# Mutating an antibody Fv against a bacterial EthD domain-containing protein

The target was an EthD domain-containing protein from bacteria.

Target sequence: MTREEFKDYWLNKHGPFFMSNSDAMGAKKYVQSHTLDTPLNEGLRSSRGMLPEYDGVAEVWFESEEALMEGMSSPEGQKLGAALLKDEGNFIDHSKSSAFIVEEHEF

Starting Fv, with its heavy (H:) and light (L:) chains each numbered sequentially: VH: EVQLVESGGGLVQPGGSLRLSCAASGFTSNYGLMHWVRQAPGKGLEWVSAITGLKQSAYYADSVKGRFTISRDNSKNTLYLQMNSLRAEDTAVYYCARPSEGNILNPRVMGVWGQGTLVTVSS VL: DIQMTQSPSSLSASVGDRVTITCQASQDIVIRLNWYQQKPGKAPKLLIYDASNLQTGVPSRFSGSGSGTDFTFTISSLQPEDIATYYCQQDNGDSFTFGQGTKVEIK

Computed backbone of the complex, before any changes:
Amino acid sequence: MTREEFKDYWLNKHGPFFMSNSDAMGAKKYVQSHTLDTPLNEGLRSSRGMLPEYDGVAEVWFESEEALMEGMSSPEGQKLGAALLKDEGNFIDHSKSSAFIVEEHEF
Amino acid sequence: EVQLVESGGGLVQPGGSLRLSCAASGFTSNYGLMHWVRQAPGKGLEWVSAITGLKQSAYYADSVKGRFTISRDNSKNTLYLQMNSLRAEDTAVYYCARPSEGNILNPRVMGVWGQGTLVTVSS
Amino acid sequence: DIQMTQSPSSLSASVGDRVTITCQASQDIVIRLNWYQQKPGKAPKLLIYDASNLQTGVPSRFSGSGSGTDFTFTISSLQPEDIATYYCQQDNGDSFTFGQGTKVEIK
Repeated sequence: MTREEFKDYWLNKHGPFFMSNSDAMGAKKYVQSHTLDTPLNEGLRSSRGMLPEYDGVAEVWFESEEALMEGMSSPEGQKLGAALLKDEGNFIDHSKSSAFIVEEHEF
Repeated sequence: EVQLVESGGGLVQPGGSLRLSCAASGFTSNYGLMHWVRQAPGKGLEWVSAITGLKQSAYYADSVKGRFTISRDNSKNTLYLQMNSLRAEDTAVYYCARPSEGNILNPRVMGVWGQGTLVTVSS
Repeated sequence: DIQMTQSPSSLSASVGDRVTITCQASQDIVIRLNWYQQKPGKAPKLLIYDASNLQTGVPSRFSGSGSGTDFTFTISSLQPEDIATYYCQQDNGDSFTFGQGTKVEIK
């Protein structure tokens, strides 16, 4: 799958699917950050000796870890989570991706 | 060592009430579902009820809806089952169950079980 | 409500034999299927979750497979300590229905 095909599927298929069901997970916010096709990416990488950029980043907000676990425990959230994982197989290479839990700090 | 211990079983007349307790110890979190499952003498397992950790949303088998109420007190790590309008067919060993520490991403599974408490409903 | 039908109701096999138990759901439960072992006079013990994942501490001779409505539980080489009743159980949605159980005996 090309980066453009990935971005198109993510924005136009997966994103709308997530949003129409997001209450079931207890999600408060969903943002997709699509990596730009720009020479700046290579410049940043080479100048700092960094790994290649990801194709994009998804961010999902929950009020707490407890709220996330509540969503995973519920019937509706369980079904949505299973459907999302299946749909990810259409455009994500999980072996080259990372997921983690963060705390946001705004300045 | 993680442990679940049920209590409150006993002999009760039809139409009576009992409250079961399940004390949880050794767990690092209260995340996930807690369940009640029963087993009538010589019969198979029957799921009774489950409850979520945060919102405490409750789910019931049709056979007990309106008669049984599940609740949990996370500050005491204790699960409860209030059983009203008891019938002879409610006679069973009642188990509580929840996810183990290794089941953190599977918060709906019954990874740890208690040893059960016997409820006998008889005239 | 989702009904779970196990087959066979009972079986006898020799030590070392391969034992297979099947479980059929009345509707699609994706992979939301768990397997439990119950020895006489004891509480049930989780062996397999999400159709195929082995619970920690469970011997590797136990395995599971399937998705949708048809699931299989296998003991690759039956041992004397495997005498028990085995249950499948679905956790899809807002109910947690068990199969009727399969009693396994040593011949």

All structures and changes in binding were computed predictions, and none was checked by experiment.

## Design 1: L:R32F

L:R32F replaced an arginine in CDR-L1 that lay against Q78 of the target (target residues carry no prefix). Relative to the starting design, the mutation made the predicted interaction neither stronger nor weaker, and it was not kept.

The phenylalanine still met Q78 and also reached A82, while H:R108 gained a hydrogen bond to Q78. However, L:N92 lost its own bond to Q78 and L:D94 drew back from P75, so gains and losses may have cancelled.

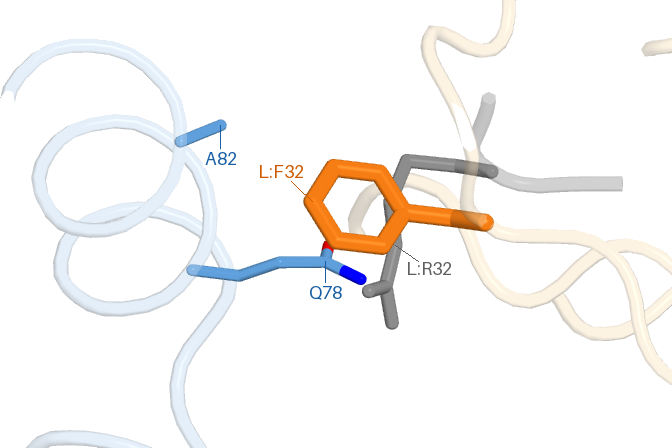
L:R32F with target Q78 and A82, showing the old side chain in gray, the new one in orange and the target's residues in blue. Each close-up shows one of several predicted models, with close polar atoms joined by dashes; a bond that most other predictions lack is treated as absent in the text.

## Design 2: H:L33I, H:G102S and L:N92D

H:L33 in CDR-H1 rested on S73, H:G102 in CDR-H3 had no lasting contact with the target, and L:N92 in CDR-L3 was hydrogen-bonded to Q78. The binding prediction for mutating all three was a loss, so the starting design stayed.

H:I33 still touched S73 and H:S102 remained uninvolved, but L:D92 no longer held Q78, and H:P107 lost M69. Aspartate cannot donate a side-chain hydrogen bond as asparagine can, which may have mattered, although no single mutation could be blamed.

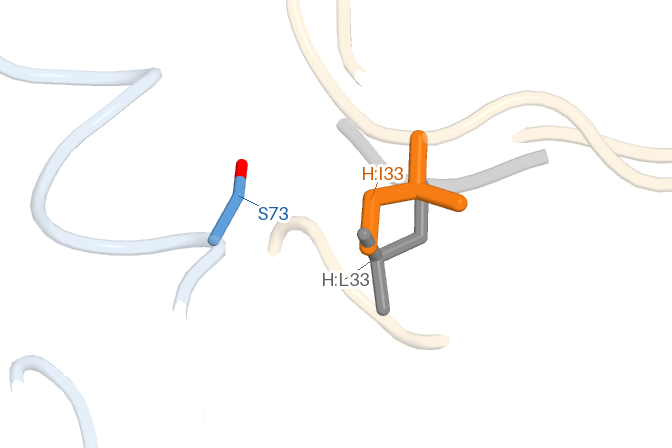
H:L33I with target S73.

## Design 3: H:L33M

H:L33M exchanged the branched leucine on S73 for a longer, more flexible methionine. Versus the best design so far, this variant was predicted to bind about equally well, and it was set aside.

Methionine kept the S73 contact. H:T52 also reached S73, and the backbone of L:D91 bonded to Q78, but the bond from L:N92 to Q78 disappeared, as did contacts with M69 and P75. The interface seemed to have rearranged without net benefit.

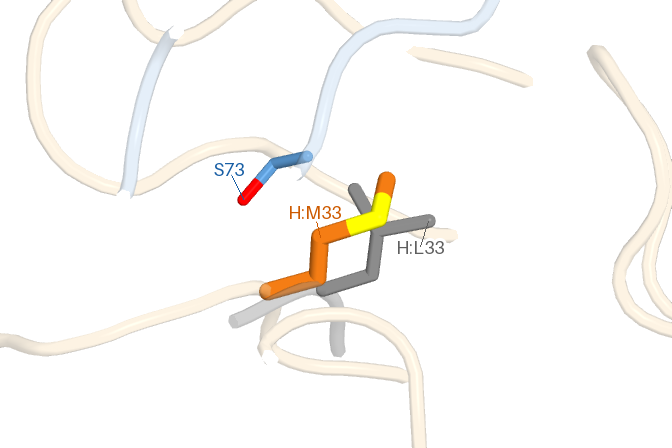
H:L33M with target S73.

## Design 4: H:L54R

H:L54R changed a CDR-H2 leucine that lay across the helical residues E66, A67 and E70, with its backbone hydrogen-bonded to E70. Under this mutation, predicted binding was far worse, and the starting design was retained.

The antibody could not be placed reliably on the target, leaving no contacts to explain the result. An arginine beside glutamates looks attractive, but in this background charge complementarity was apparently not enough.

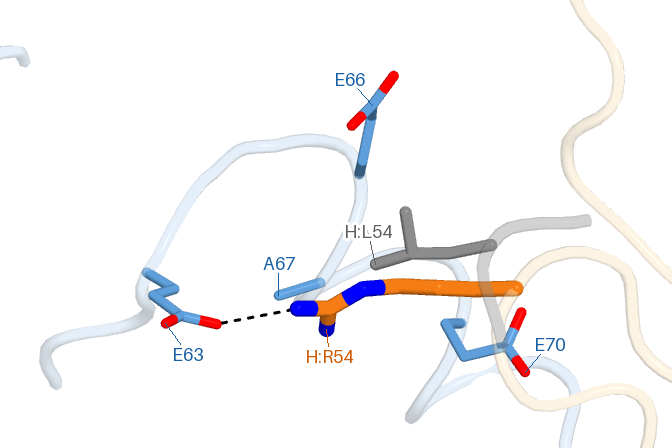
H:L54R with target E63, E66, A67 and E70.

## Design 5: H:L33M, L:R32F and L:D91N

This design combined H:L33M and L:R32F, at positions touching S73 and Q78 respectively, with L:D91N, where a CDR-L3 aspartate only grazed Q78. Relative to the best design so far, the combination made the predicted interaction stronger, and all three mutations were carried forward.

H:M33 stayed on S73, L:F32 covered Q78 and A82, and the backbone of L:N91 bonded to Q78. H:R108 gained a hydrogen bond to Q78 as L:N92 lost one, and H:L105 settled against M72.

Two of these mutations had been neutral alone, so the gain came either from L:D91N or from their combination. One possibility is that removing the positive L:R32 paid off only when the negative L:D91 went too, leaving an uncharged pair beside Q78.

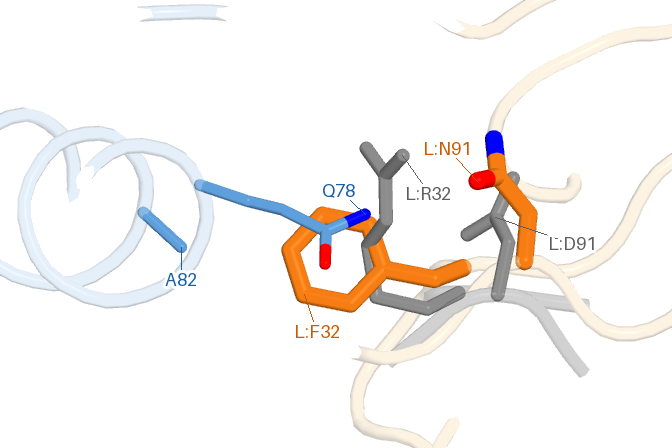
L:R32F and L:D91N with target Q78 and A82.

## Design 6: H:Y31H and H:M33T

Both mutations shortened CDR-H1 side chains: H:Y31 spanned E65, E66 and M69, and H:M33 sat on S73. The computed effect on binding was a loss, and design 5 remained the best so far.

Histidine reached only E66, threonine scarcely met S73, and H:L105 came away from M72. The smaller, more polar side chains probably covered the helix less well, though their separate effects were unknown.

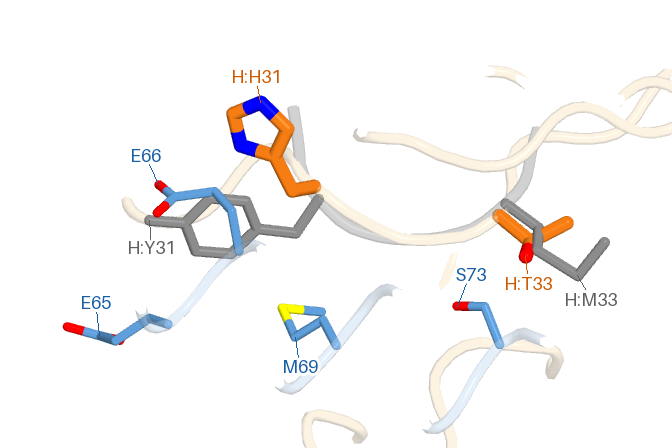
H:Y31H and H:M33T with target E65, E66, M69 and S73.

## Design 7: L:D94N

L:D94N removed the charge from a CDR-L3 aspartate that now just brushed P75. Versus the best design so far, the variant was expected to be an equally good binder, and it was not adopted.

Asparagine met P75 just as lightly, and the other contacts held. Charge at this marginal contact seemed to matter little here.

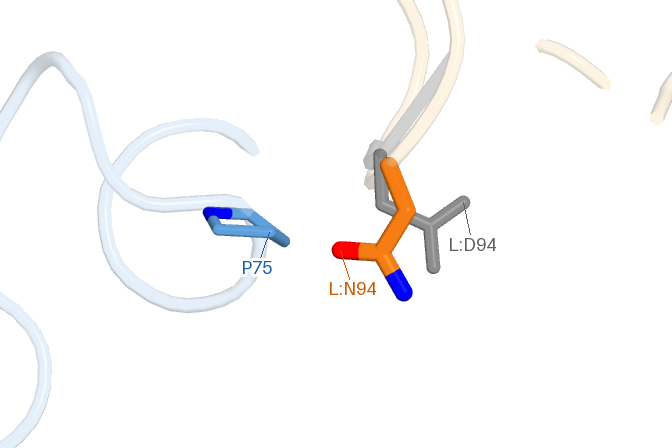
L:D94N with target P75.

## Design 8: H:R108V

H:R108V replaced a CDR-H3 arginine that lay along S73 and Q78, hydrogen-bonding to Q78 and to the backbone of S73. With valine there, modelled binding was much worse, and the arginine was kept.

No trustworthy arrangement of the complex emerged. Valine is short and has no side-chain hydrogen-bond donors, so it presumably could not bridge S73 and Q78.

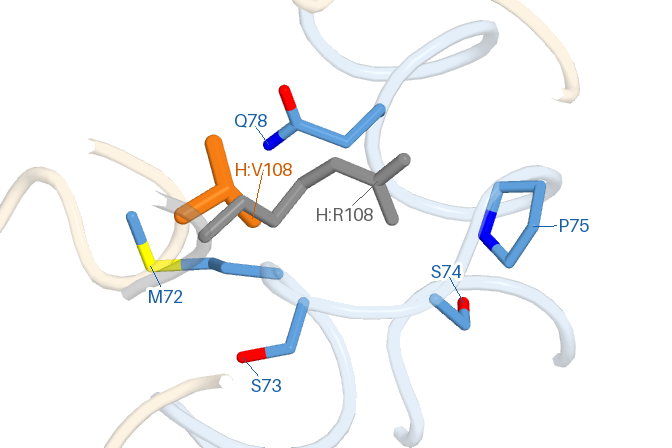
H:R108V with target M72, S73, S74, P75 and Q78.

## Design 9: H:R108Y and L:F32A

Here the arginine linking S73 and Q78 became tyrosine, and the phenylalanine on Q78 and A82 became alanine. Relative to the best design so far, the pair made the predicted interaction far weaker, and both were dropped.

The modelled complex was too uncertain for its contacts to be read. A rigid tyrosine is unlikely to reproduce the hydrogen bonds of arginine, and alanine lacks the ring that covered Q78, so either could have contributed.

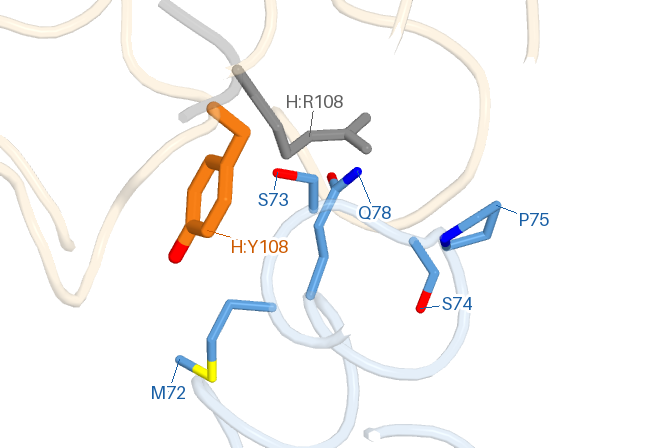
H:R108Y with target M72, S73, S74, P75 and Q78.

## Design 10: H:T52A, H:K55R and L:N91L

In CDR-H2, H:T52 was hydrogen-bonded to E70 and touched S73, while H:K55 lay against E70 and bonded to it through the backbone. L:N91 made a backbone bond to Q78. The binding prediction for the three mutations was a loss, and none was kept.

H:R55 added a salt bridge to E70, and L:L91 preserved the backbone bond to Q78. H:A52, lacking a hydroxyl, lost its hydrogen bond and hardly reached E70. That loss may have outweighed the salt bridge, although the mutations were not tested separately.

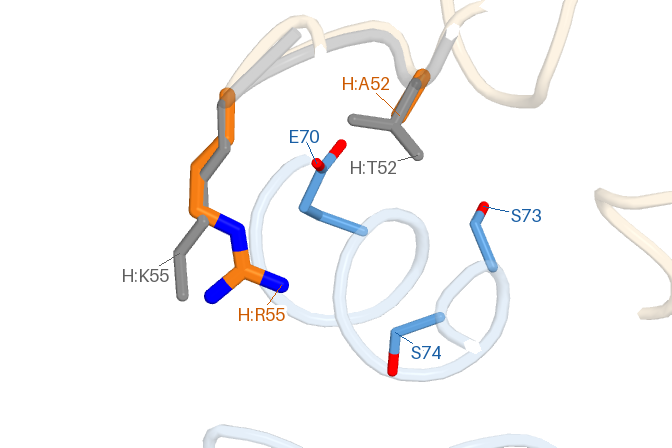
H:K55R and H:T52A with target E70, S73 and S74.

## Design 11: H:L54R and H:L105D

H:L54R again replaced the leucine on E66, A67 and E70, now alongside H:L105D, at a CDR-H3 leucine touching M72. Versus the best design so far, the variant was predicted to bind about as well, so design 5 stayed.

H:R54 kept the leucine's contacts and added a salt bridge to E63, while H:D105 nearly lost M72. These changes may have offset each other. Since H:L54R had fared very poorly in design 4, its effect appeared to depend on the rest of the antibody, for reasons the contacts did not reveal.

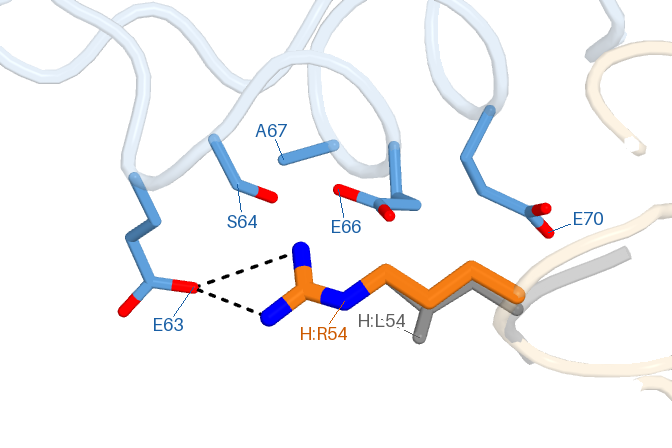
H:L54R with target E63, S64, E66, A67 and E70.

## Design 12: H:G53H, H:R108A and L:G93Y

The backbones of H:G53 and L:G93 were hydrogen-bonded to E70 and Q78 respectively, and H:R108 bridged S73 and Q78. Under the three mutations, computed binding was far worse, and they were discarded.

The antibody had no dependable position on the target. Losing the arginine was a plausible cause, given design 8, but bulky rings in place of glycines could also have disturbed the loops.

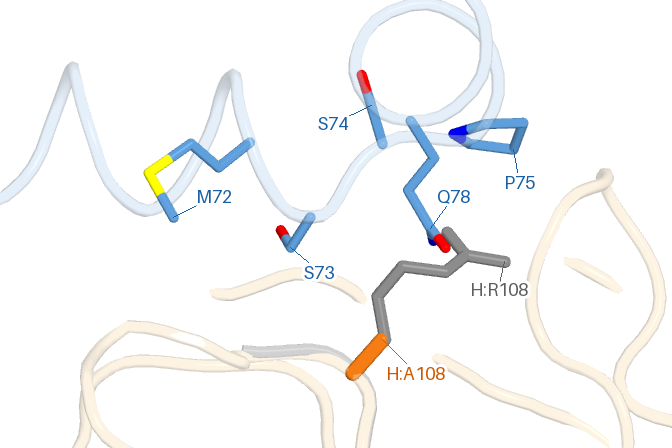
H:R108A with target M72, S73, S74, P75 and Q78.

## Design 13: L:G93D

L:G93D gave an acidic side chain to the CDR-L3 glycine whose backbone bonded to Q78. Relative to the best design so far, it made the predicted interaction stronger, and it was carried forward.

The aspartate lost that bond and only skimmed P75. Elsewhere, H:R108 spread onto S74 and P75 and L:F32 reached K79, while H:T52 left S73 and H:Y59 left P75. The benefit was therefore probably indirect, arising from a shift that seated H:R108 and L:F32 more fully.

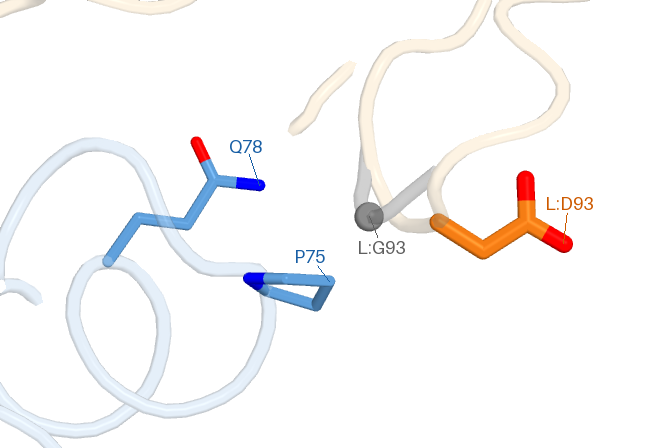
L:G93D with target P75 and Q78.

## Design 14: H:N106S and L:D94N

H:N106 in CDR-H3 had no persistent contact with the target, while L:D94 now rested on P75. The binding prediction for mutating both was a gain, making this the best design so far.

H:S106 likewise made no stable contact and L:N94 stayed on P75, so the contacts did not explain the gain. L:D94N had been neutral in design 7, but here it may have relieved repulsion from the new neighbour L:D93. Alternatively, serine may have favored a useful shape of CDR-H3.

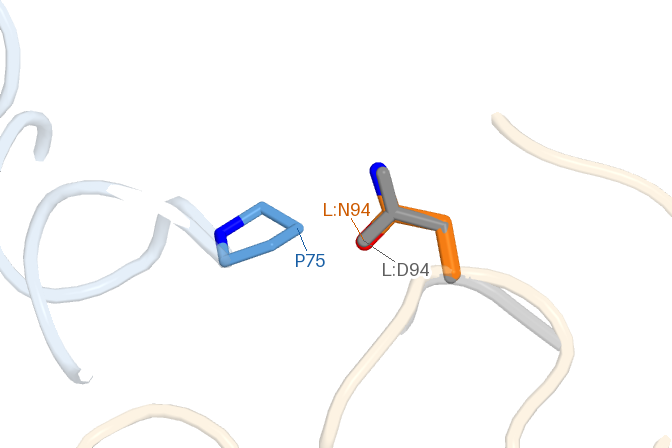
L:D94N with target P75.

## Design 15: H:S57R and H:R108W

H:S57 in CDR-H2 made only glancing contact with E70, whereas H:R108 lay along S73, S74, P75 and Q78 with its hydrogen bonds intact. Versus the best design so far, the double mutant was predicted to be much the weaker binder, and it was rejected.

No reliable model of the complex was obtained. Tryptophan is large but lacks arginine's flexibility and charged, hydrogen-bonding tip, which suggested that bulk was no substitute. H:S57R may have added to the loss.

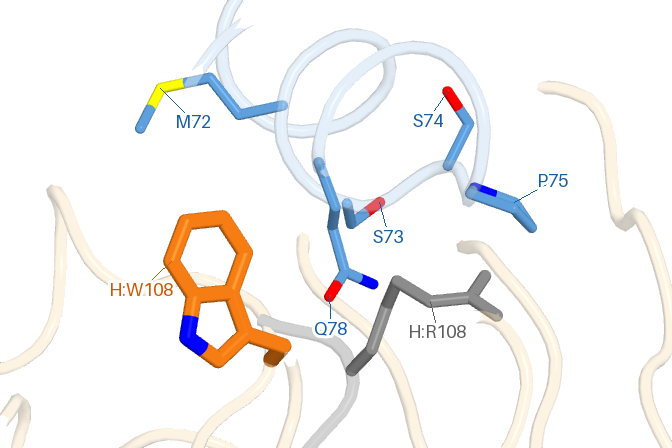
H:R108W with target M72, S73, S74, P75 and Q78.

## Design 16: H:T52R and L:F32I

H:T52 touched and hydrogen-bonded to E70, and L:F32 covered Q78, K79 and A82. With arginine and isoleucine in their places, predicted binding was far worse, and neither was kept.

The antibody's placement was again too doubtful to interpret. Arginine may have been too long for the threonine's space, and isoleucine may have covered the helix less well than a flat ring, but these effects could not be separated.

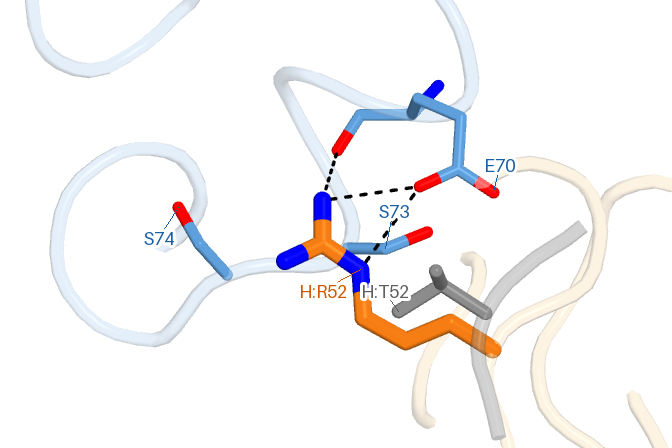
H:T52R with target E70, S73 and S74.

## The overall best design

Design 14 was the best overall, carrying H:L33M, H:N106S, L:R32F, L:D91N, L:G93D and L:D94N. It was predicted to bind far better than the starting design, with moderate confidence in its modelled interface.

Final sequences: VH: EVQLVESGGGLVQPGGSLRLSCAASGFTSNYGMMHWVRQAPGKGLEWVSAITGLKQSAYYADSVKGRFTISRDNSKNTLYLQMNSLRAEDTAVYYCARPSEGNILSPRVMGVWGQGTLVTVSS VL: DIQMTQSPSSLSASVGDRVTITCQASQDIVIFLNWYQQKPGKAPKLLIYDASNLQTGVPSRFSGSGSGTDFTFTISSLQPEDIATYYCQQNNDNSFTFGQGTKVEIK

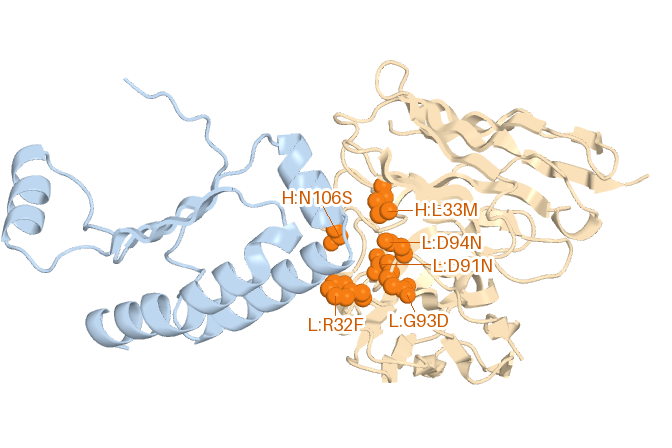
The whole final complex, with the target in pale blue, the antibody in pale orange and the side chains that differ from the start as orange spheres.

## What this target wants from a binder

The predictions favored a binder that covered the mostly helical stretch from E65 to A82 and hydrogen-bonded to E70, S73 and Q78. The clearest preference was for H:R108, whose long side chain linked S73 to Q78. Every design that replaced it fared far worse, although only valine was tested alone.

Around E65 to S73, the predictions favored a large aromatic at H:Y31, a methionine or leucine at H:33, and a small hydroxyl-bearing side chain at H:T52, with much of this evidence coming from combined mutations. Leucine was the safer choice at H:54, where arginine was tolerated in only one of two settings. Around P75 to A82, they favored the aromatic L:F32 together with the neutral L:N91, then aspartate at L:93, and then L:N94 paired with H:S106.

The changes to avoid, by these predictions, were replacing H:R108, shrinking the CDR-H1 side chains together, and giving up H:T52. Adding arginines merely because the target surface was acidic was also unrewarding: no design that did so improved predicted binding, even when a salt bridge formed.